# Redesigning an antibody Fv against bovine STARD5

The target was bovine StAR-related lipid transfer protein 5 (STARD5). The site comprised its N-terminus, the helix that follows, and neighboring strands and loops.

Target sequence: MDLATAAQVSEAVAEKMLQYRRDKSGWKICREGNGVSVSWRPSVEFPGNLYKGEGIVNGTPEQVWDCVKPLAGTLRAQWDENVNSFEIIESLTDTLLFSRTTTPSAVMKLISPRDFVDLILVRTYEDGTISSNAANVEHPSCPPNPAYVRGFNHPCGCFCEPLPGEPNKTSLVTFFQTDLSGYLPQSVVDSFFPRSMAGFYANLEKAVKKFFG

Starting Fv: VH: QVQLQESGPGLVRPSQTLSLTCTVSGYSISSGYSWSWVRQPPGRGLEWIGYIYYSGSTTYNPSLKSRVTMLRDTSKNQFSLRLSSVTAADTAVYYCARLEVTFRGTIYFDYWGQGSLVTVSS VL: DIQMTQSPSSLSASVGDRVTITCRASQDISSYLNWYQQKPGKAPKLLIYRASSLQSGVPSRFSGSGSGTDFTFTISSLQPEDIATYYCQQSYSTPYTFGQGTKVEIK

This is the structural model for those sequences.
Amino acid sequence: MDLATAAQVSEAVAEKMLQYRRDKSGWKICREGNGVSVSWRPSVEFPGNLYKGEGIVNGTPEQVWDCVKPLAGTLRAQWDENVNSFEIIESLTDTLLFSRTTTPSAVMKLISPRDFVDLILVRTYEDGTISSNAANVEHPSCPPNPAYVRGFNHPCGCFCEPLPGEPNKTSLVTFFQTDLSGYLPQSVVDSFFPRSMAGFYANLEKAVKKFFG
Amino acid sequence: QVQLQESGPGLVRPSQTLSLTCTVSGYSISSGYSWSWVRQPPGRGLEWIGYIYYSGSTTYNPSLKSRVTMLRDTSKNQFSLRLSSVTAADTAVYYCARLEVTFRGTIYFDYWGQGSLVTVSS
Amino acid sequence: DIQMTQSPSSLSASVGDRVTITCRASQDISSYLNWYQQKPGKAPKLLIYRASSLQSGVPSRFSGSGSGTDFTFTISSLQPEDIATYYCQQSYSTPYTFGQGTKVEIK
């Protein structure tokens, strides 16, 4: 997929992410504590849920971004327990790329390892917010691999937002709507994502302190 | 309802510039999509010429790139094609078309004009 | 550029026949392939997008399949109104390219 085609597709993904960020209705809190909330609503993309994580991270926006960015030089795989590997398959620009992410087994091995192939766009906004915007894409270099269940990311990513007057704190809003594929009980899936999202914020707090503290 | 209409001269002399305008109604060309030209020589297949993205950037078929310019006039909701140094090989029906792009990677031409035959002849 | 080779170039069939058209890409384009119908004197009309997805309002007798380099378009039961030229088109990378077309006629 060339730059012109990928740019158009990724712009469509990013516009969907903005719609999720701006829509304040229909969210139901399913987990809350330690300054983090996880909310959900039914996904319109697949028979599953769209999850929103919201939390304040003790770190500058640049520090938090270095820990979460889906780009070259990211720290993400060093600390995120849900990311076994992050591989850049092809970079079209510094902010537009194809990736393959693998996950470990989860929920006492009820969820076997998955791989995900995504098109990723990073946007910067006038207020200093940086967003990551990802969705499933096919890439000839990444055919299905029998060692993994091929998952499917519907529009997902994060908004890494400065807090006015608080340069050492960052608002991080995350969105996930992931089809894990395979034959999984819905109750397992519904408990996995909120717990994993809460754990992500806790581990991110520790990572920022470890790498920049 | 989105509609596209080509306009311009039906006859162009060799070595001159072919100029066509597409007038769009029912959608603002600066609000989304890519706006394309596709041509079809008589009795032959289709050739994509290029598009202008809703933000204004252009992408052209490399086979024509040295001779093609596309512009837009957002106040008239129009986009245009200029093809320089034409020869008889440039005789074709010229279509303007909208390129649909979705976040699911779906890309296709969803709305087309009626087509305008341009003949290059001395 | 990605070349799209379509075959046959023309065919004749009876009403009710199953019609099959093939399209081959010069490189792996995954499933990023569309099918269009063009009737004489008209602009092309999208029938199938992303190899196998039926566009809204298109009769279910039309279908598509394939991935990678080899793609197939099928009319399960040919109707008189299906007389047209059919084109495949890859949307994987610019320049977006079309097959040479397949003219379908009734015997």

Every structure here was predicted, and every statement about binding was inferred from those models rather than measured. Numbering runs sequentially along each chain; antibody residues carry VH or VL, and unprefixed residues are the target's.

At the start, VH lay along the helix around Q8, V9 and A12, while VL met M1, D2, T5 and the E138 loop. Each round modified the baseline, the best design up to that point.

Round 1. VH S34T, in CDR-H1, left predicted affinity about the same. Serine and threonine both hydrogen-bonded to Q8, so the extra methyl group apparently added little. The baseline was kept.

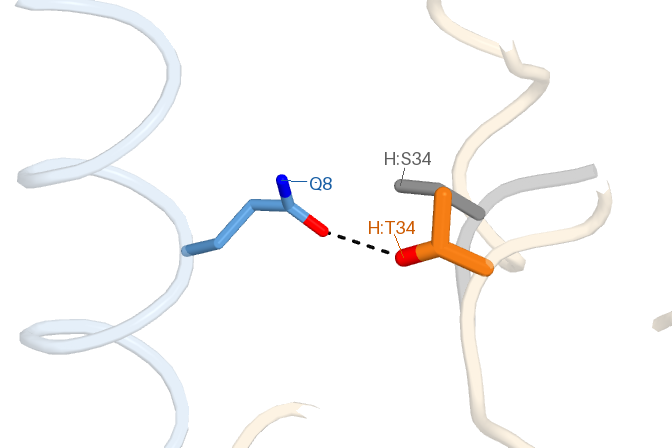
VH S34T is shown beside Q8, with the old side chain gray, the new one orange and target residues blue. In every panel, a dashed line is a polar contact in that particular model; a bond that most other predictions lack is treated as absent in the text.

Round 2. VH G105N, in CDR-H3, scored level with the baseline and was set aside. Glycine had only grazed V9, whereas asparagine rested against V9 and V137 and hydrogen-bonded to the N136 backbone. VH Y51 lost its packing against Q8, which may have offset the gains.

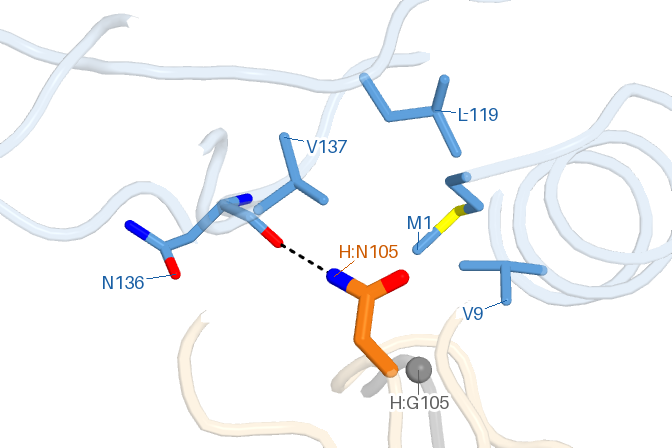
VH G105N is shown with M1, V9, N136 and V137.

Round 3. With VH F103L in CDR-H3 and VL S91T in CDR-L3, predicted affinity rose. Leucine kept phenylalanine's contacts with A12, V13, K16 and P155 but no longer reached E45. A smaller aliphatic group may have suited this largely nonpolar patch. VL 91 only brushed T5 before and after, though its contribution was not isolated. Both replacements entered the baseline.

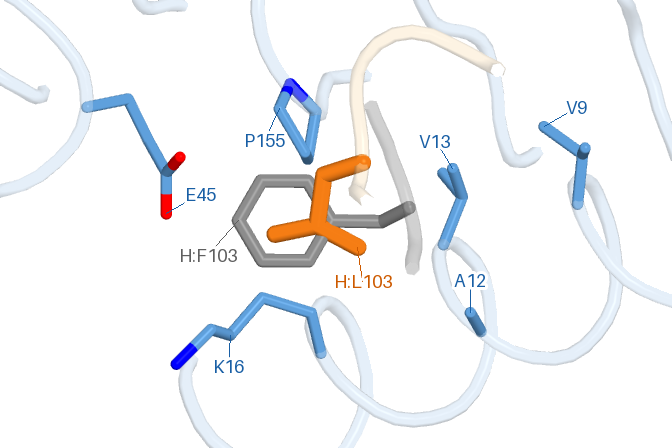
VH F103L is shown among A12, V13, K16, E45 and P155.

Round 4. VH L103Y, VH I107V and VL T91S were together computed to be neutral. Tyrosine hydrogen-bonded to E45 and H154 but left A12 and K16, while the shorter valine in CDR-H3 gave up packing against T5. Polar gains perhaps balanced packing losses, and the baseline stood.

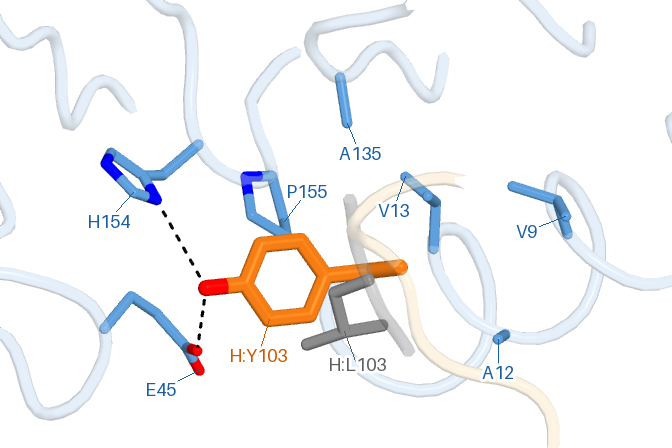
VH L103Y is shown with V13, E45, A135, H154 and P155.

Round 5. VH L103H with VL Y32K scored slightly below the baseline and was dropped. Histidine preserved leucine's contacts and added a hydrogen bond to E45. In CDR-L1, tyrosine had lain against M1 and E138 and bonded to the E138 backbone; lysine found no lasting partner despite that nearby acid. Losing the ring was a plausible cost.

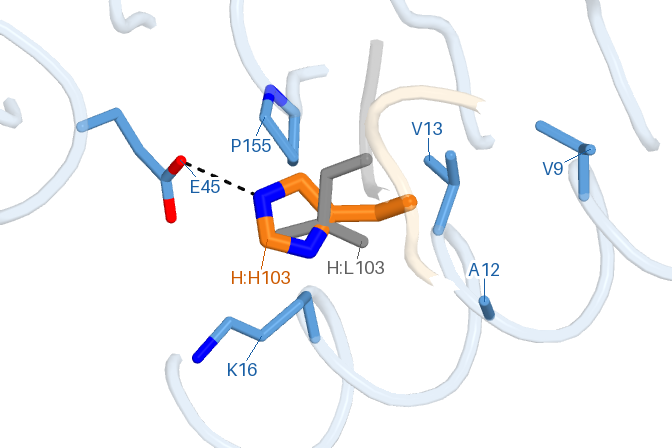
VH L103H is shown with A12, V13, K16, E45 and P155.

Round 6. VH I107V, VL R50Y and VL T91S were computed to be slightly unfavorable and were not adopted. In CDR-L2, tyrosine still touched E138 but, being uncharged, could not reproduce arginine's salt bridge. The other two new side chains made only glancing contact with the helix.

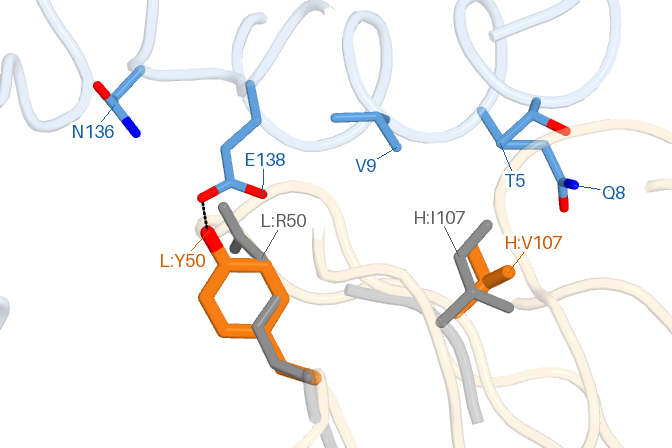
VL R50Y and VH I107V are shown with T5, V9, N136 and E138.

Round 7. VH I107V and VL T91S raised predicted affinity slightly and formed the new baseline. Valine touched T5 less than isoleucine had, VL 91 remained marginal, and VL Y96 gained a hydrogen bond to Q8, perhaps through a small resettling. This design differed from round 6 only in retaining VL R50, which suggested that the salt bridge mattered.

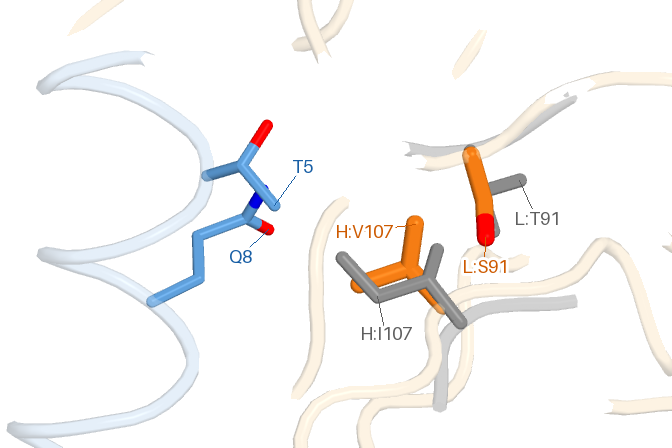
VH I107V and VL T91S are shown near T5 and Q8.

Round 8. VH R104Y with VL S31N made no appreciable difference to predicted affinity. In CDR-H3, arginine had rested on F152 alone; tyrosine also covered A135, N136, H154 and P155 and hydrogen-bonded to H154. However, VL N31 lacked serine's hydrogen bonds to E138, and bonds from VL S93 to D2 and VL Y96 to Q8 disappeared. These effects may have cancelled, and neither replacement was kept.

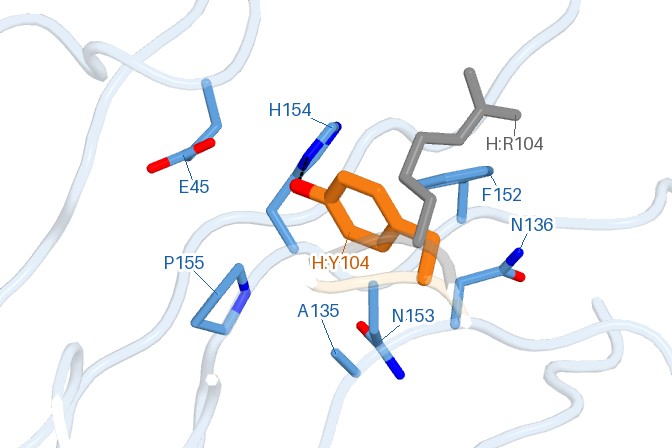
VH R104Y is shown with A135, N136, F152, H154 and P155.

Round 9. With VL Y96W, in CDR-L3, predicted affinity fell sharply. Tyrosine had hydrogen-bonded to both T5 and Q8. Tryptophan engaged only T5, and VH Y51 also lost its bond to Q8. The bulkier indole probably disturbed the polar network around that glutamine, and tyrosine stayed.

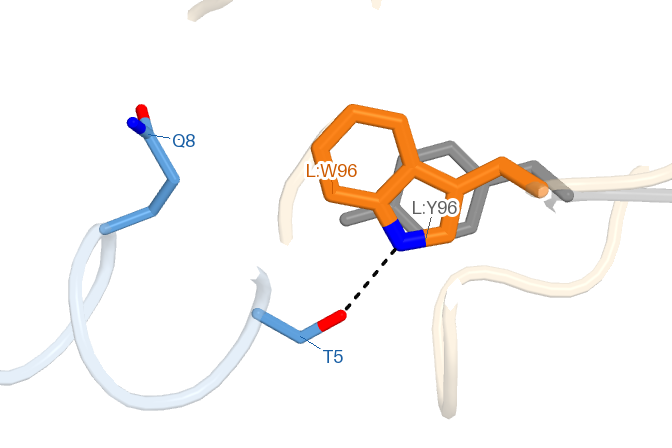
VL Y96W is shown beside T5 and Q8.

Round 10. VH V101I with VH L103F scored below the baseline and was discarded. Isoleucine met Q8 and V9 as valine had, and phenylalanine added E45 to leucine's contacts. No lost contact explained the decline. Extra bulk against the helix was a possible cause, consistent with round 3, but the two replacements could not be separated.

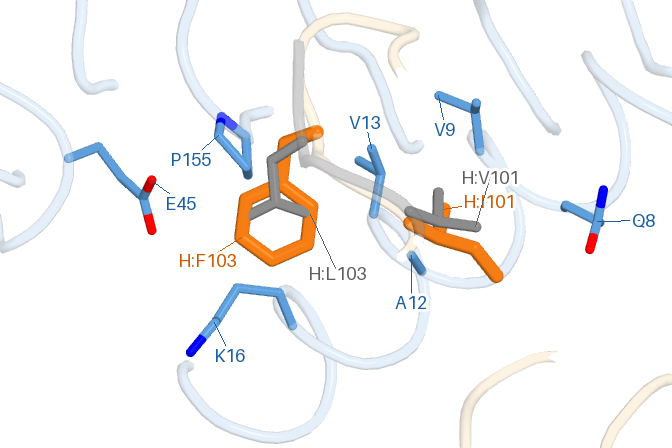
VH L103F and VH V101I are shown with Q8, V9, A12, V13, K16 and E45.

Round 11. VH S55R, VH L99F, VH R104Y and VL Q55E together scored slightly above the baseline, and all were carried forward. In CDR-H2, arginine formed a salt bridge with E15 where serine had lacked a partner, although it also approached the like-charged R123. VH Y104 again spread from F152 across the neighboring residues and bonded to H154. VH 99 still only skimmed Q8, VL 55 stayed off the target, and VL Y96 lost its bond to Q8. The salt bridge and broader packing were plausible contributors, but neither was tested alone.

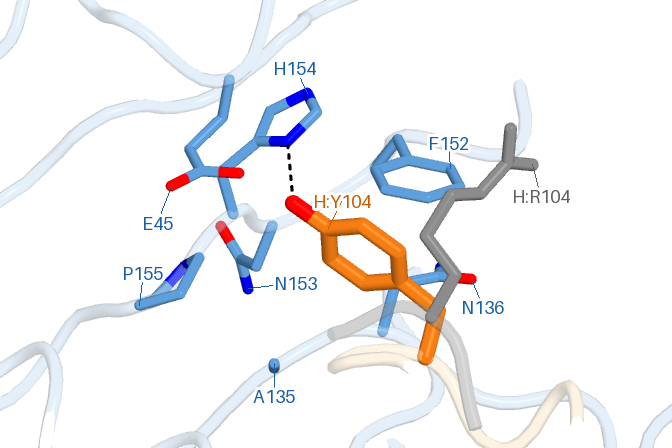
VH R104Y is shown against A135, N136, F152, H154 and P155.

Round 12. VH V101L, VH Y104T and VL Y92V were computed to be strongly unfavorable, so the baseline held. Leucine lost V9, and threonine retained only F152 from tyrosine's broad footprint. VL V92 gained a backbone bond to D2 but gave up P140 and the bond to the M1 backbone. VH S34 and VH Y51 also stopped hydrogen-bonding to Q8. The damage was too widespread to assign to one replacement.

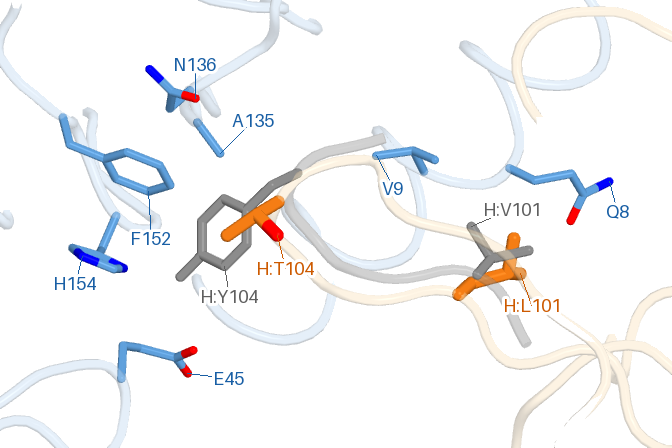
VH Y104T and VH V101L are shown with Q8, V9, N136, F152 and H154.

Round 13. VH F99L, VH E100T and VL S30N left predicted affinity essentially unchanged and were not retained. Neither new VH side chain held a contact with the target. Asparagine extended serine's contact with E138 to H139 and P140, without evident net benefit.

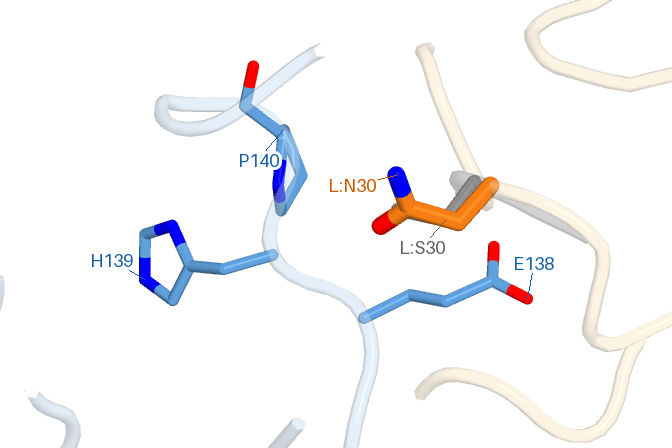
VL S30N is shown beside E138, H139 and P140.

Round 14. VH L103Y scored on a par with the baseline, and leucine stayed. Tyrosine kept the contacts with A12, V13, K16 and P155 and reached E45, without the hydrogen bonds seen in round 4. A ring was therefore tolerated, so size alone could not explain the results with phenylalanine.

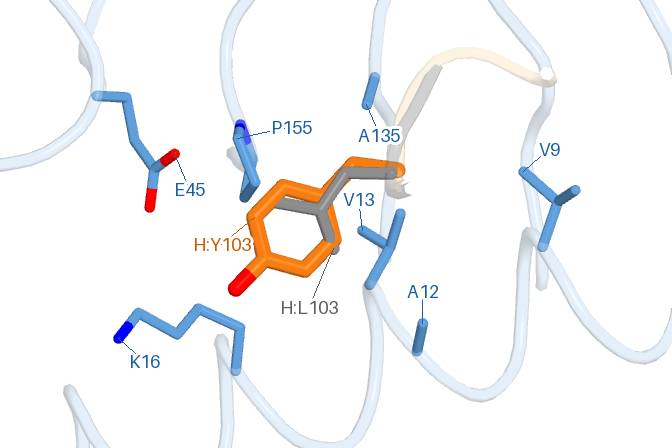
VH L103Y is shown among A12, V13, K16, E45 and P155.

The best design came from round 11, and its predicted affinity was far above that of the start, with a confidently modelled interface. It carried VH S55R, VH L99F, VH F103L, VH R104Y, VH I107V and VL Q55E.

Final Fv: VH: QVQLQESGPGLVRPSQTLSLTCTVSGYSISSGYSWSWVRQPPGRGLEWIGYIYYRGSTTYNPSLKSRVTMLRDTSKNQFSLRLSSVTAADTAVYYCARFEVTLYGTVYFDYWGQGSLVTVSS VL: DIQMTQSPSSLSASVGDRVTITCRASQDISSYLNWYQQKPGKAPKLLIYRASSLESGVPSRFSGSGSGTDFTFTISSLQPEDIATYYCQQSYSTPYTFGQGTKVEIK

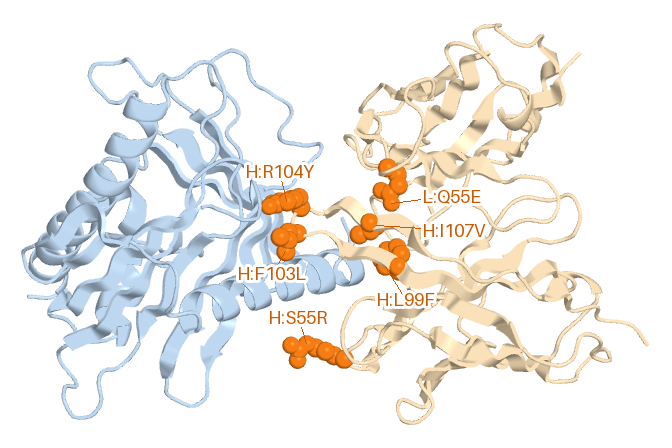
The final complex is shown with the target pale blue, the binder pale orange and the side chains that differ from the start as orange spheres.

On the helix, the predictions favored hydroxyl-bearing partners for Q8 and T5, supplied by VH S34, VH Y51 and VL Y96. Beside these they favored modest aliphatic side chains: valine at VH 101 and VH 107, and leucine at VH 103, where tyrosine was also tolerated. The best combination included tyrosine at VH 104 over the H154 patch and arginine at VH 55 opposite E15. E138 was best served by a positive charge at VL 50, alongside hydrogen bonds from VL S31 and VL Y32, while VL Y92 and VL T94 held the N-terminus.

The predictions argued against tryptophan at VL 96 and against losing the E138 salt bridge. They also disfavored combinations that enlarged VH 101 or removed the tyrosines at VL 32, VL 92 or VH 104. Additional contacts alone did not reliably raise predicted affinity.